# Reading a nanobody interface with a Paenibacillus EndoU protein

The target is an EndoU domain-containing protein from Paenibacillus, and the sequence used here may cover just one domain of it. The site is a surface of β-strands bordered by loops, and the binder is a nanobody (VHH) of 113 residues. Every structure below is generated by a model, and every effect on binding is predicted from those structures rather than measured.

Target sequence: FVQEHYINEMNGFGDVKGGKIEGTGNVRSSVISSEMEKKILDGQRKLPTKNELIGGHSPQINNVNPNYAVQEITVNADGTRKVKFTTQFPDGNLSNIKTSTLFPDSWSDSQIINGIKDTGNTASIGVRASDGATLHRGTVNGVQVEVIKIGDNVVSGYPTGGGATQLLSGFTAP

Starting nanobody: EVQLVESGGGVVQPGGSLRLSCVASRIDFESDFMAWYRQTPGNQRDWLATIFLGGKEFYADSVKGRFTVSRDNAKNTVYLQMNSLRPEDTALYYCRDEDTKYWGQGTLVTVSS

Predicted complex (target, then binder):
């Protein structure tokens, strides 16, 4: 029987003193930095000299939020929404228009981040030889989620819109 | 193919006002974001303002408070109201469909005493 100790590595520090349930198998095996949380939820400027935006999957990307303009393209069966959106960067420039799939409106940011961690904690369905990245896919509260990791670090996480069965380009089955 | 036709340019004194129009002759459902740019000789086109189909407006710092973008979706028309014009506003003004990346032909604005 596999011991649940295999994910006892630190998220950089902090809880070595047993403040968490270490060694129980519910320890974290997927790490999301605060910067990566911002990318997944709000989006991130890809390069400081360009207006391209990457990420942005939180339902807080909506027209009530003064920093965003959002056009809904479709509502998927799982409650995720495909949208086009733009946002204004702190330097005053407007982002290029991004097409994105947003988590359902009823999901909080913490539910999104936890759902991505839960998905990343499953066995990978693919490996990309070029950098060793792993692909993970699962369903969280009816939403199909995909996660890309390098080691334990999440580098991408998003809802698929449902029904994804193919591996992303560059990934092969392990 | 989308065609964008700007109009309303002309000669105006400093402190004056002009209203530019941009009519889209072939509507693409992806025309959710319409923008105005301007260009002076020897320079790249500068972004000025963008208006979303839902009415939300974004402005470059250089024109905020002086220029107002608006749209009449029934007429497939976007406007740029320019107030408190300065000599440095002299430029060729373009509208752009940010969804399709198409440009209009431009309309010239000259601000001179």
């Amino acid at each position: 029987f596999v011991q649940e100790h295999y994910i006892n590595e630190m998220n950089g520090f902090g809880d070595v003193k047993g403040g968490k349930i270490e060694g129980t198998g519910n320890v974290r095996s997927s790490v999301i930095s605060s910067e990566m949380e911002k990318k997944i939820l709000d989006g991130q400027r890809k390069l400081p000299t360009k207006n391209e935006l990457i990420g942005g999957h939180s339902p807080q990307i909506n027209n009530v939020n003064p920093n965003y303009a959002v056009q809904e393209i479709t509502v998927n069966a799982d409650g995720t929404r495909k949208v086009k959106f733009t946002t204004q960067f702190p330097d005053g420039n407007l982002s290029n228009i991004k097409t994105s799939t947003l988590f359902p409106d009823s999901w909080s940011d913490s539910q999104i981040i936890n759902g991505i961690k839960d998905t990343g904690n499953t066995a990978s369905i693919g490996v990309r030889a070029s950098d060793g990245a792993t692909l993970h896919r699962g369903t969280v509260n009816g939403v199909q989620v995909e996660v890309i990791k390098i080691g334990d670090n999440v580098v991408s996480g998003y809802p698929t819109g449902g029904g994804a069965t193919q591996l992303l380009s560059g990934f092969t089955a392990p | 193919e989308v065609q964008l036709v700007e109009s309303g340019g002309g000669v105006v004194q400093p402190g004056g006002s002009l209203r530019l129009s941009c009519v889209a002759s072939r509507i693409d459902f992806e025309s959710d974001f319409m923008a105005w740019y301007r260009q002076t000789p020897g320079n790249q086109r500068d972004w000025l303002a963008t208006i979303f189909l839902g009415g939300k407006e974004f402005y470059a710092d250089s024109v905020k408070g002086r220029f107002t973008v608006s749209r009449d979706n029934a007429k497939n028309t976007v406007y740029l109201q320019m107030n408190s014009l300065r000599p440095e506003d002299t430029a060729l003004y373009y509208c752009r469909d940010e969804d399709t990346k198409y440009w209009g032909q431009g309309t010239l604005v000259t601000v001179s005493s």

Residues are numbered sequentially along each chain, without an antibody numbering scheme. The target's strands present nonpolar A69, V70 and L94 among polar Q71, T86 and Q88 and positively charged K84. Its loops contribute I97 and the stretch from N62 to N67.

The starting nanobody meets this surface with D32 and F33 in CDR1, T50, F52, K56, F58 and Y59 in CDR2, D99 in CDR3, and W47 in the framework. Each round changes the best design so far and is judged against it.

## CDR1 and CDR2 across the strands

Round 1 combines D32N in CDR1 with F58S in CDR2, which likely disfavors complex formation by a wide margin. In the starting design, D32 rests against target Q71 and forms a salt bridge with target K84, while F58 covers target A69, T86, Q88 and L94. Asparagine removes the charge, and serine replaces a broad ring with a small polar group. The model cannot place the variant reliably, so there are no new contacts to read, and this pair does not tell us which loss matters more. Neither change is kept.

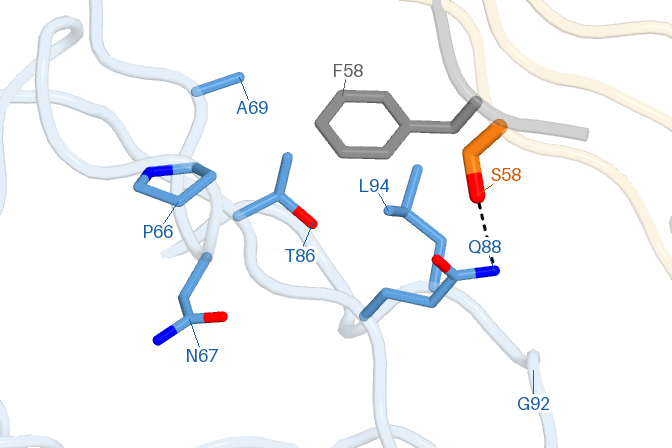
F58S, with the old side chain in gray, the new one in orange, and target residues including A69, T86, Q88 and L94 in blue. These views use one predicted model apiece and draw its polar contacts as dashes; a bond that most other predictions lack is treated as absent in the text.

Round 2 examines E30W in CDR1 with Y59H in CDR2, and predicted binding is about level with the starting design. Binder position 30 has no lasting contact with the target as either glutamate or tryptophan. Position 59 hydrogen-bonds to target Q88 through its own backbone, which histidine does too. Elsewhere, binder D32 gains a hydrogen bond to target Q71 and binder E98 settles against target I97, yet these additions bring no clear advantage. The starting design stays.

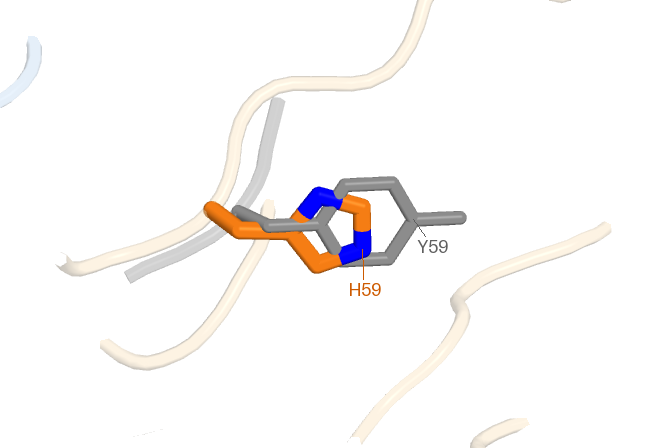
Y59H, with no target residue near enough to be drawn.

In round 3, the changes F33I and F58S are predicted to hurt binding severely. Binder F33 normally lies against target A69, T86 and I97, sharing part of its patch with binder F58. Isoleucine is still hydrophobic but has no flat face, and serine offers very little surface. With both rings gone, no dependable bound arrangement emerges, plausibly because too little of the strand surface is covered. The pair is dropped.

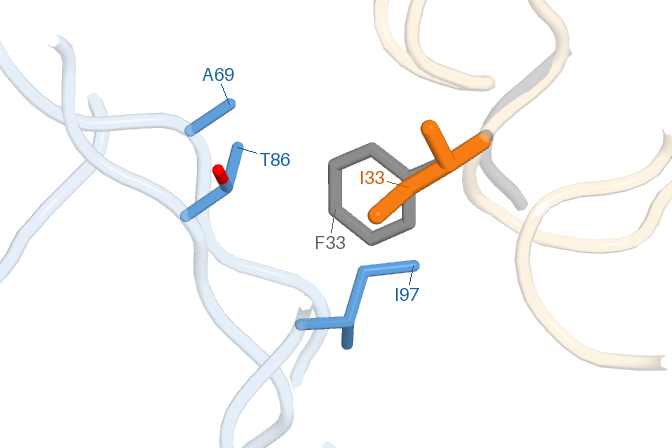
F33I laid onto the earlier design's pose, beside target A69, T86 and I97.

Round 4 makes F58L alone, and the computed call is binding greatly weakened relative to the starting design. The ring's contacts with target A69, T86, Q88 and L94 give way to a complex the model cannot settle on. Because this is a single change, it shows that hydrophobic character is not enough at binder position 58. The patch probably needs the breadth and flatness of an aromatic ring, which would also fit the poor results of both variants containing F58S. F58 stays.

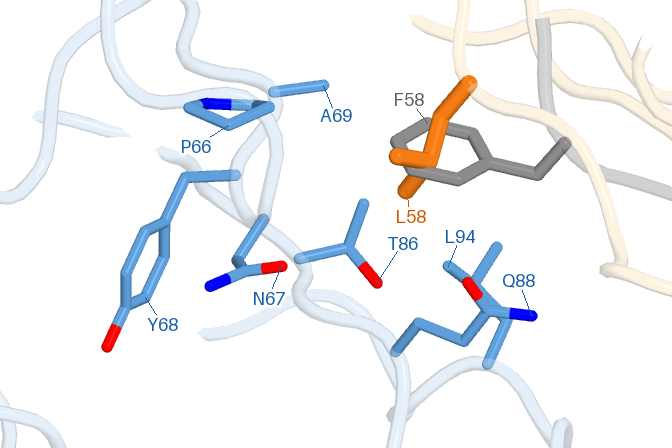
F58L near target Y68, A69, T86, Q88 and L94.

Round 5 tries Y59D, which, per the model, probably impairs recognition of the target. The backbone hydrogen bond to target Q88 survives, so the contacts do not explain the loss. Since histidine is tolerated here in round 2, the cost may come from aspartate's negative charge or from the loss of a ring that supports CDR2. The change is not carried forward.

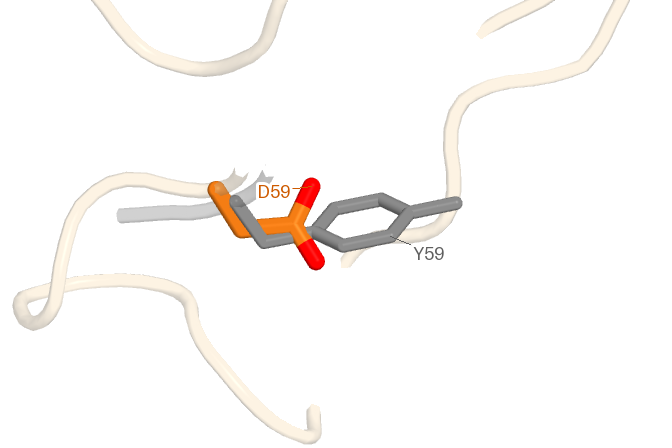
Y59D, shown without target residues because none lies close enough.

Round 6 applies F52Q and K56M, both in CDR2, and the pair is predicted to be highly detrimental to binding. F52 lies along target A69, V70 and Q71. K56 touches target Y68 and A69 and hydrogen-bonds to the target backbone at N63, N65 and Y68. A lysine's ammonium tip is well suited to a cluster of backbone carbonyls, whereas methionine has a similar length but cannot donate those bonds. Glutamine, meanwhile, replaces a ring with a polar amide. The variant has no trustworthy placement and is set aside, with the two effects unseparated.

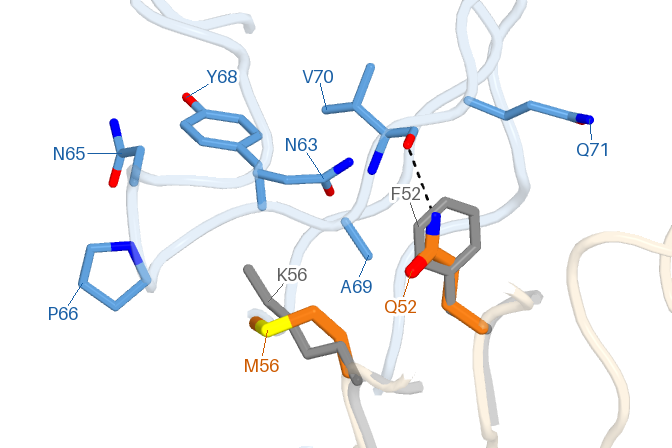
K56M and F52Q near target N63, N65, Y68, A69, V70 and Q71.

Round 7 pairs F52L with G54N, and this likely disfavors complex formation strongly. Binder G54 makes no consistent target contact, although a glycine can help a loop turn by adopting backbone angles that most residues find costly. Leucine takes away the ring that lies on target A69, V70 and Q71. The model finds no convincing way to dock the variant, and either packing or loop shape could be responsible. Both changes are discarded.

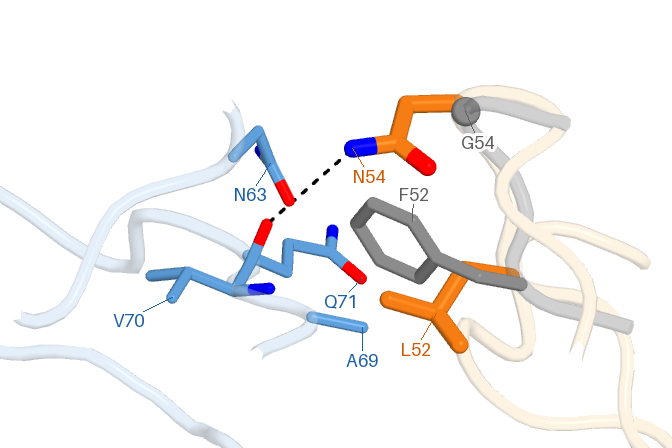
F52L and G54N beside target N63, A69, V70 and Q71.

Round 8 examines F33M with F58L, and the result is a large predicted loss of binding. Both new side chains are nonpolar, but neither reproduces the rings that cover target A69 and T86, and the bound geometry becomes uncertain. F58L is already very damaging alone, so this round says little about methionine at position 33. The starting nanobody remains the best design so far.

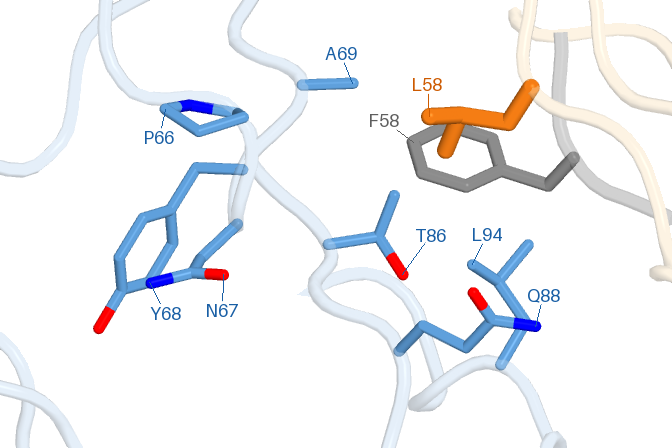
The F58L change of this pair, with target residues including A69, T86, Q88 and L94.

## CDR3 beside target K84 and I97

In round 9, the D99I change is predicted to help binding. Binder D99 forms a salt bridge with target K84, and isoleucine gives that up to lean against target I97. An exposed salt bridge often yields little net energy, because both charges must shed some of their water to pair. Burying nonpolar surface between two isoleucines may be the better trade in this setting. The D99I variant becomes the best design so far.

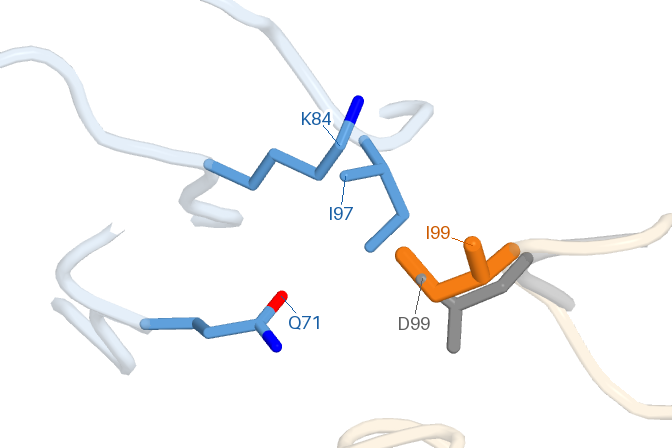
D99I among target Q71, K84 and I97.

## CDR2 from target N63 to L94

Round 10 makes F52L by itself, and the computed verdict is much weaker binding than for the D99I design. In that design, F52 reaches target N63, A69, V70 and Q71, while leucine retains only A69. As at position 58, a branched aliphatic side chain seems unable to span what a ring covers. This also suggests that F52L could account for round 7, although it does not show that G54N is harmless. F52 is retained.

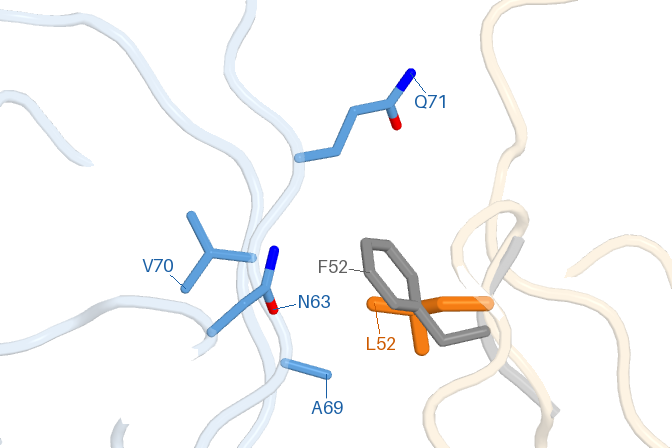
F52L facing target N63, A69, V70 and Q71.

Round 11 introduces T50W and K56Y, which the model suggests greatly impair recognition of the target. Binder T50 is a small residue already touching target L94, so tryptophan may simply not fit. Tyrosine at position 56 is unlikely to reproduce lysine's hydrogen bonds to the backbone of target N63, N65 and Y68. Both explanations remain inferences, since the changes come together and the variant cannot be positioned with confidence. Neither is kept.

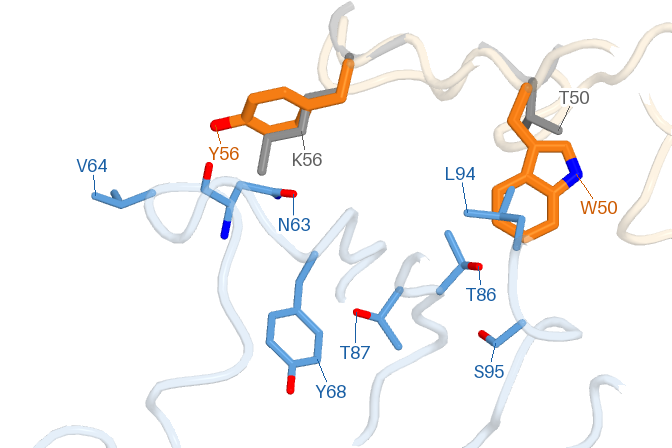
K56Y and T50W superimposed on the earlier design's pose, with target residues including N63, Y68, T86 and L94.

## The strand face around target A69 and T86

Round 12 applies F33W and I99D, a combination predicted to be beneficial for binding. In the best design so far, F33 touches target A69, Q71, T86 and I97. Tryptophan keeps all of these, extends to target K84 and F85, and adds a hydrogen bond to T86. Its indole offers a larger face and an NH donor, which suits a patch that mixes nonpolar and polar groups. Binder D99 trades the I97 contact back for its salt bridge with target K84. Elsewhere, binder F52 loses touch with target N63, and binder Y59 loses its backbone bond to target Q88.

Notice that I99D restores the original residue, so this variant differs from the start only by F33W. It outperforms a design that already outperforms the start, which lets us credit the tryptophan. It does not show that aspartate is preferable to isoleucine alongside W33. The design with W33 and D99 goes forward.

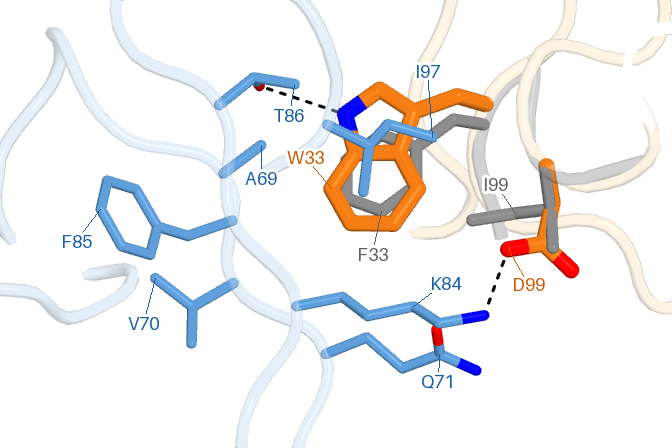
F33W and I99D with target A69, Q71, K84, F85, T86 and I97.

Round 13 combines F52N and D99N, which likely disfavors complex formation heavily. F52 sits firmly on target A69 and V70, whereas N52 only grazes them. N99 loses the salt bridge and makes just glancing contact with target K84 and I97. Other binder residues pick up contacts (K56 with target A69, F58 with target Y68, and the Y59 backbone with target Q88), but these do not compensate. Given round 10, and the salt bridge's dispensability in round 9, the missing ring is the likelier cause, though it is not isolated here. Both changes are dropped.

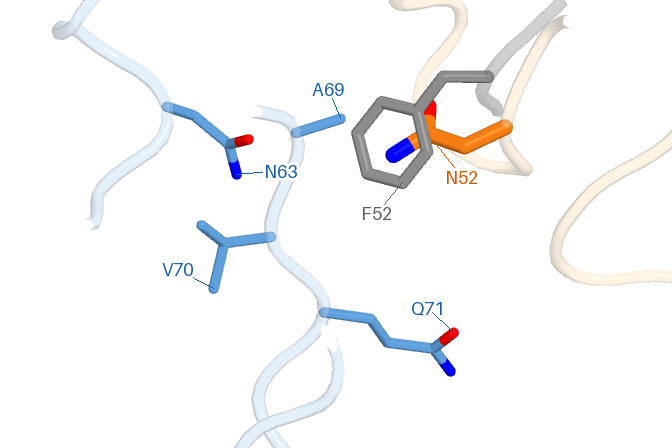
F52N next to target N63, A69, V70 and Q71.

## The rim of the interface

Round 14 examines D32Y with Y59W, and predicted binding is roughly on a par with the best design so far. By now binder D32 simply rests against target Q71, without its original salt bridge, and tyrosine does the same. Binder Y59 only brushes target Q88 and G92, while W59 recovers the backbone hydrogen bond to Q88. Both positions appear to have room for a large ring, although opposing effects could be cancelling. With no clear gain, D32 and Y59 stay.

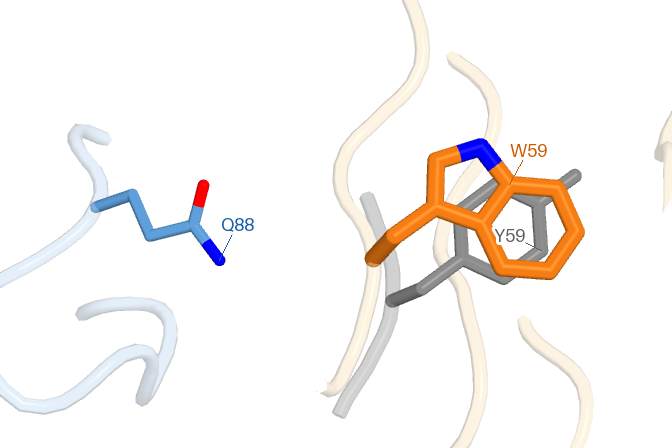
Y59W beside target Q88.

In round 15, the changes E30L in CDR1 and T100R in CDR3 are expected to help binding. Neither position holds a persistent contact with the target before or after, so direct contacts cannot explain the gain. Together the changes make the nanobody's net charge more positive, and they might alter long-range electrostatics or loop conformation. Neither can be credited alone, and both are carried forward.

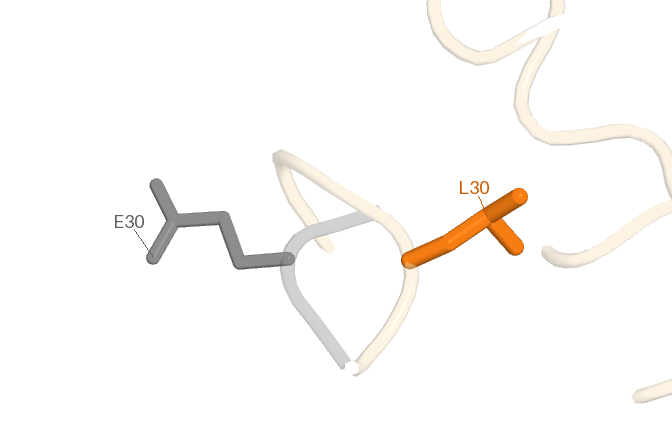
E30L, with no target residue within drawing distance.

## CDR1 against target Q71 and K84

Round 16 makes D32E and W33F, and the computed call is sharply weakened binding. Binder E32 keeps the negative charge and the contact with target Q71. F33 still covers target A69, T86 and I97, but it loses tryptophan's reach to Q71, K84 and F85 and the hydrogen bond to T86. Binder D99 also stops packing against target K84, while binder F52 regains target N63. The smaller ring is the more plausible cause, in line with round 12, though D32E may contribute. The pair is not kept.

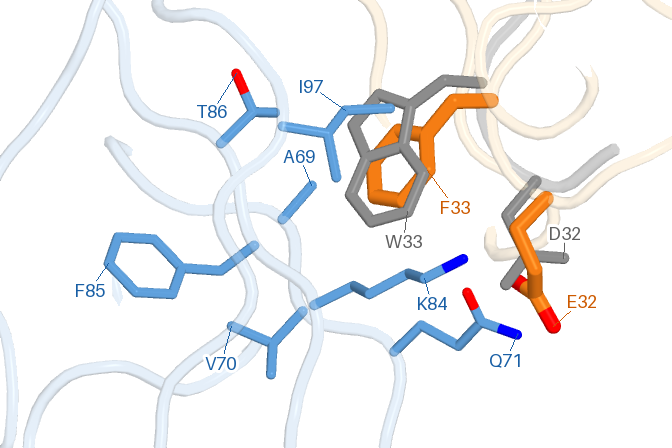
W33F and D32E near target A69, Q71, K84, F85, T86 and I97.

Round 17 tries D32T with W33F, and per the model this probably impairs recognition to a large degree. Threonine keeps the contact with target Q71 and adds a hydrogen bond to it. However, F33 again covers only target A69, T86 and I97, and binder D99 again loses its packing with target K84 as binder F52 picks up target N63. Seeing a large loss with different residues at position 32 points toward the shared change, W33F. Neither change is adopted.

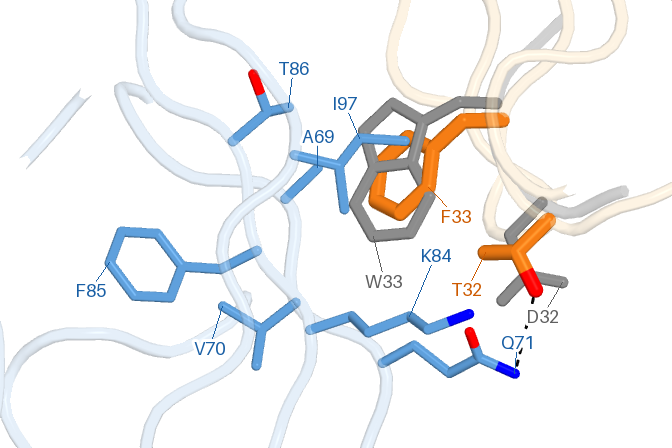
W33F and D32T with target A69, Q71, K84, F85, T86 and I97.

## The whole interface

The best design overall is the one from round 15, which differs from the start by E30L, F33W and T100R. It is predicted to bind far better than the starting nanobody, and its interface is modelled with confidence.

Final nanobody: EVQLVESGGGVVQPGGSLRLSCVASRIDFLSDWMAWYRQTPGNQRDWLATIFLGGKEFYADSVKGRFTVSRDNAKNTVYLQMNSLRPEDTALYYCRDEDRKYWGQGTLVTVSS

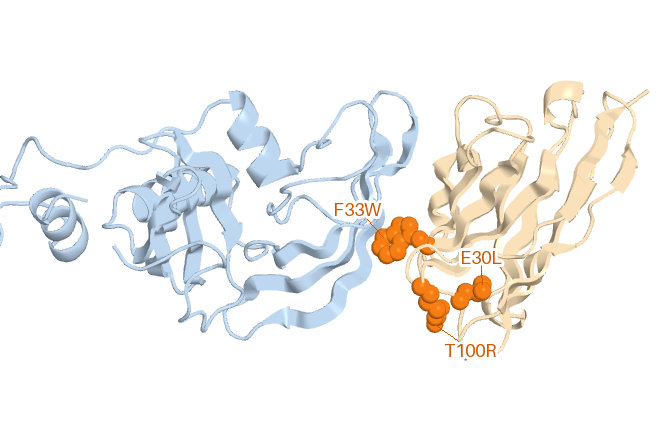
The whole final complex, with the target in pale blue, the binder in pale orange, and side chains that differ from the start as orange spheres.

The predictions favor a binder that lays aromatic rings across the strands around target A69. Binder position 33 does best with tryptophan, which spreads over target A69, Q71, K84, F85, T86 and I97 and hydrogen-bonds to T86. Positions 52 and 58 favor phenylalanine, the former on target A69 and V70 and the latter on target A69 and L94. Even leucine is a poor substitute at either, and every variant with a polar residue there fares badly.

Around these rings, binder K56 donates hydrogen bonds to the target backbone at N63, N65 and Y68, while the small T50 touches target L94. Both look worth keeping, although they are only changed together. Framework W47 lies on target N93 and L94 and is never varied. Position 99 can use either aspartate, pairing with target K84, or isoleucine, leaning on target I97, though isoleucine is tested only alongside F33. L30 and R100 are favored as a pair, for reasons the contacts do not reveal.

Binder positions 32 and 59 appear more permissive, apart from aspartate at 59. Above all, the predictions argue against shrinking the rings at 33, 52 and 58, since no contact gained elsewhere in these designs makes up for that lost coverage.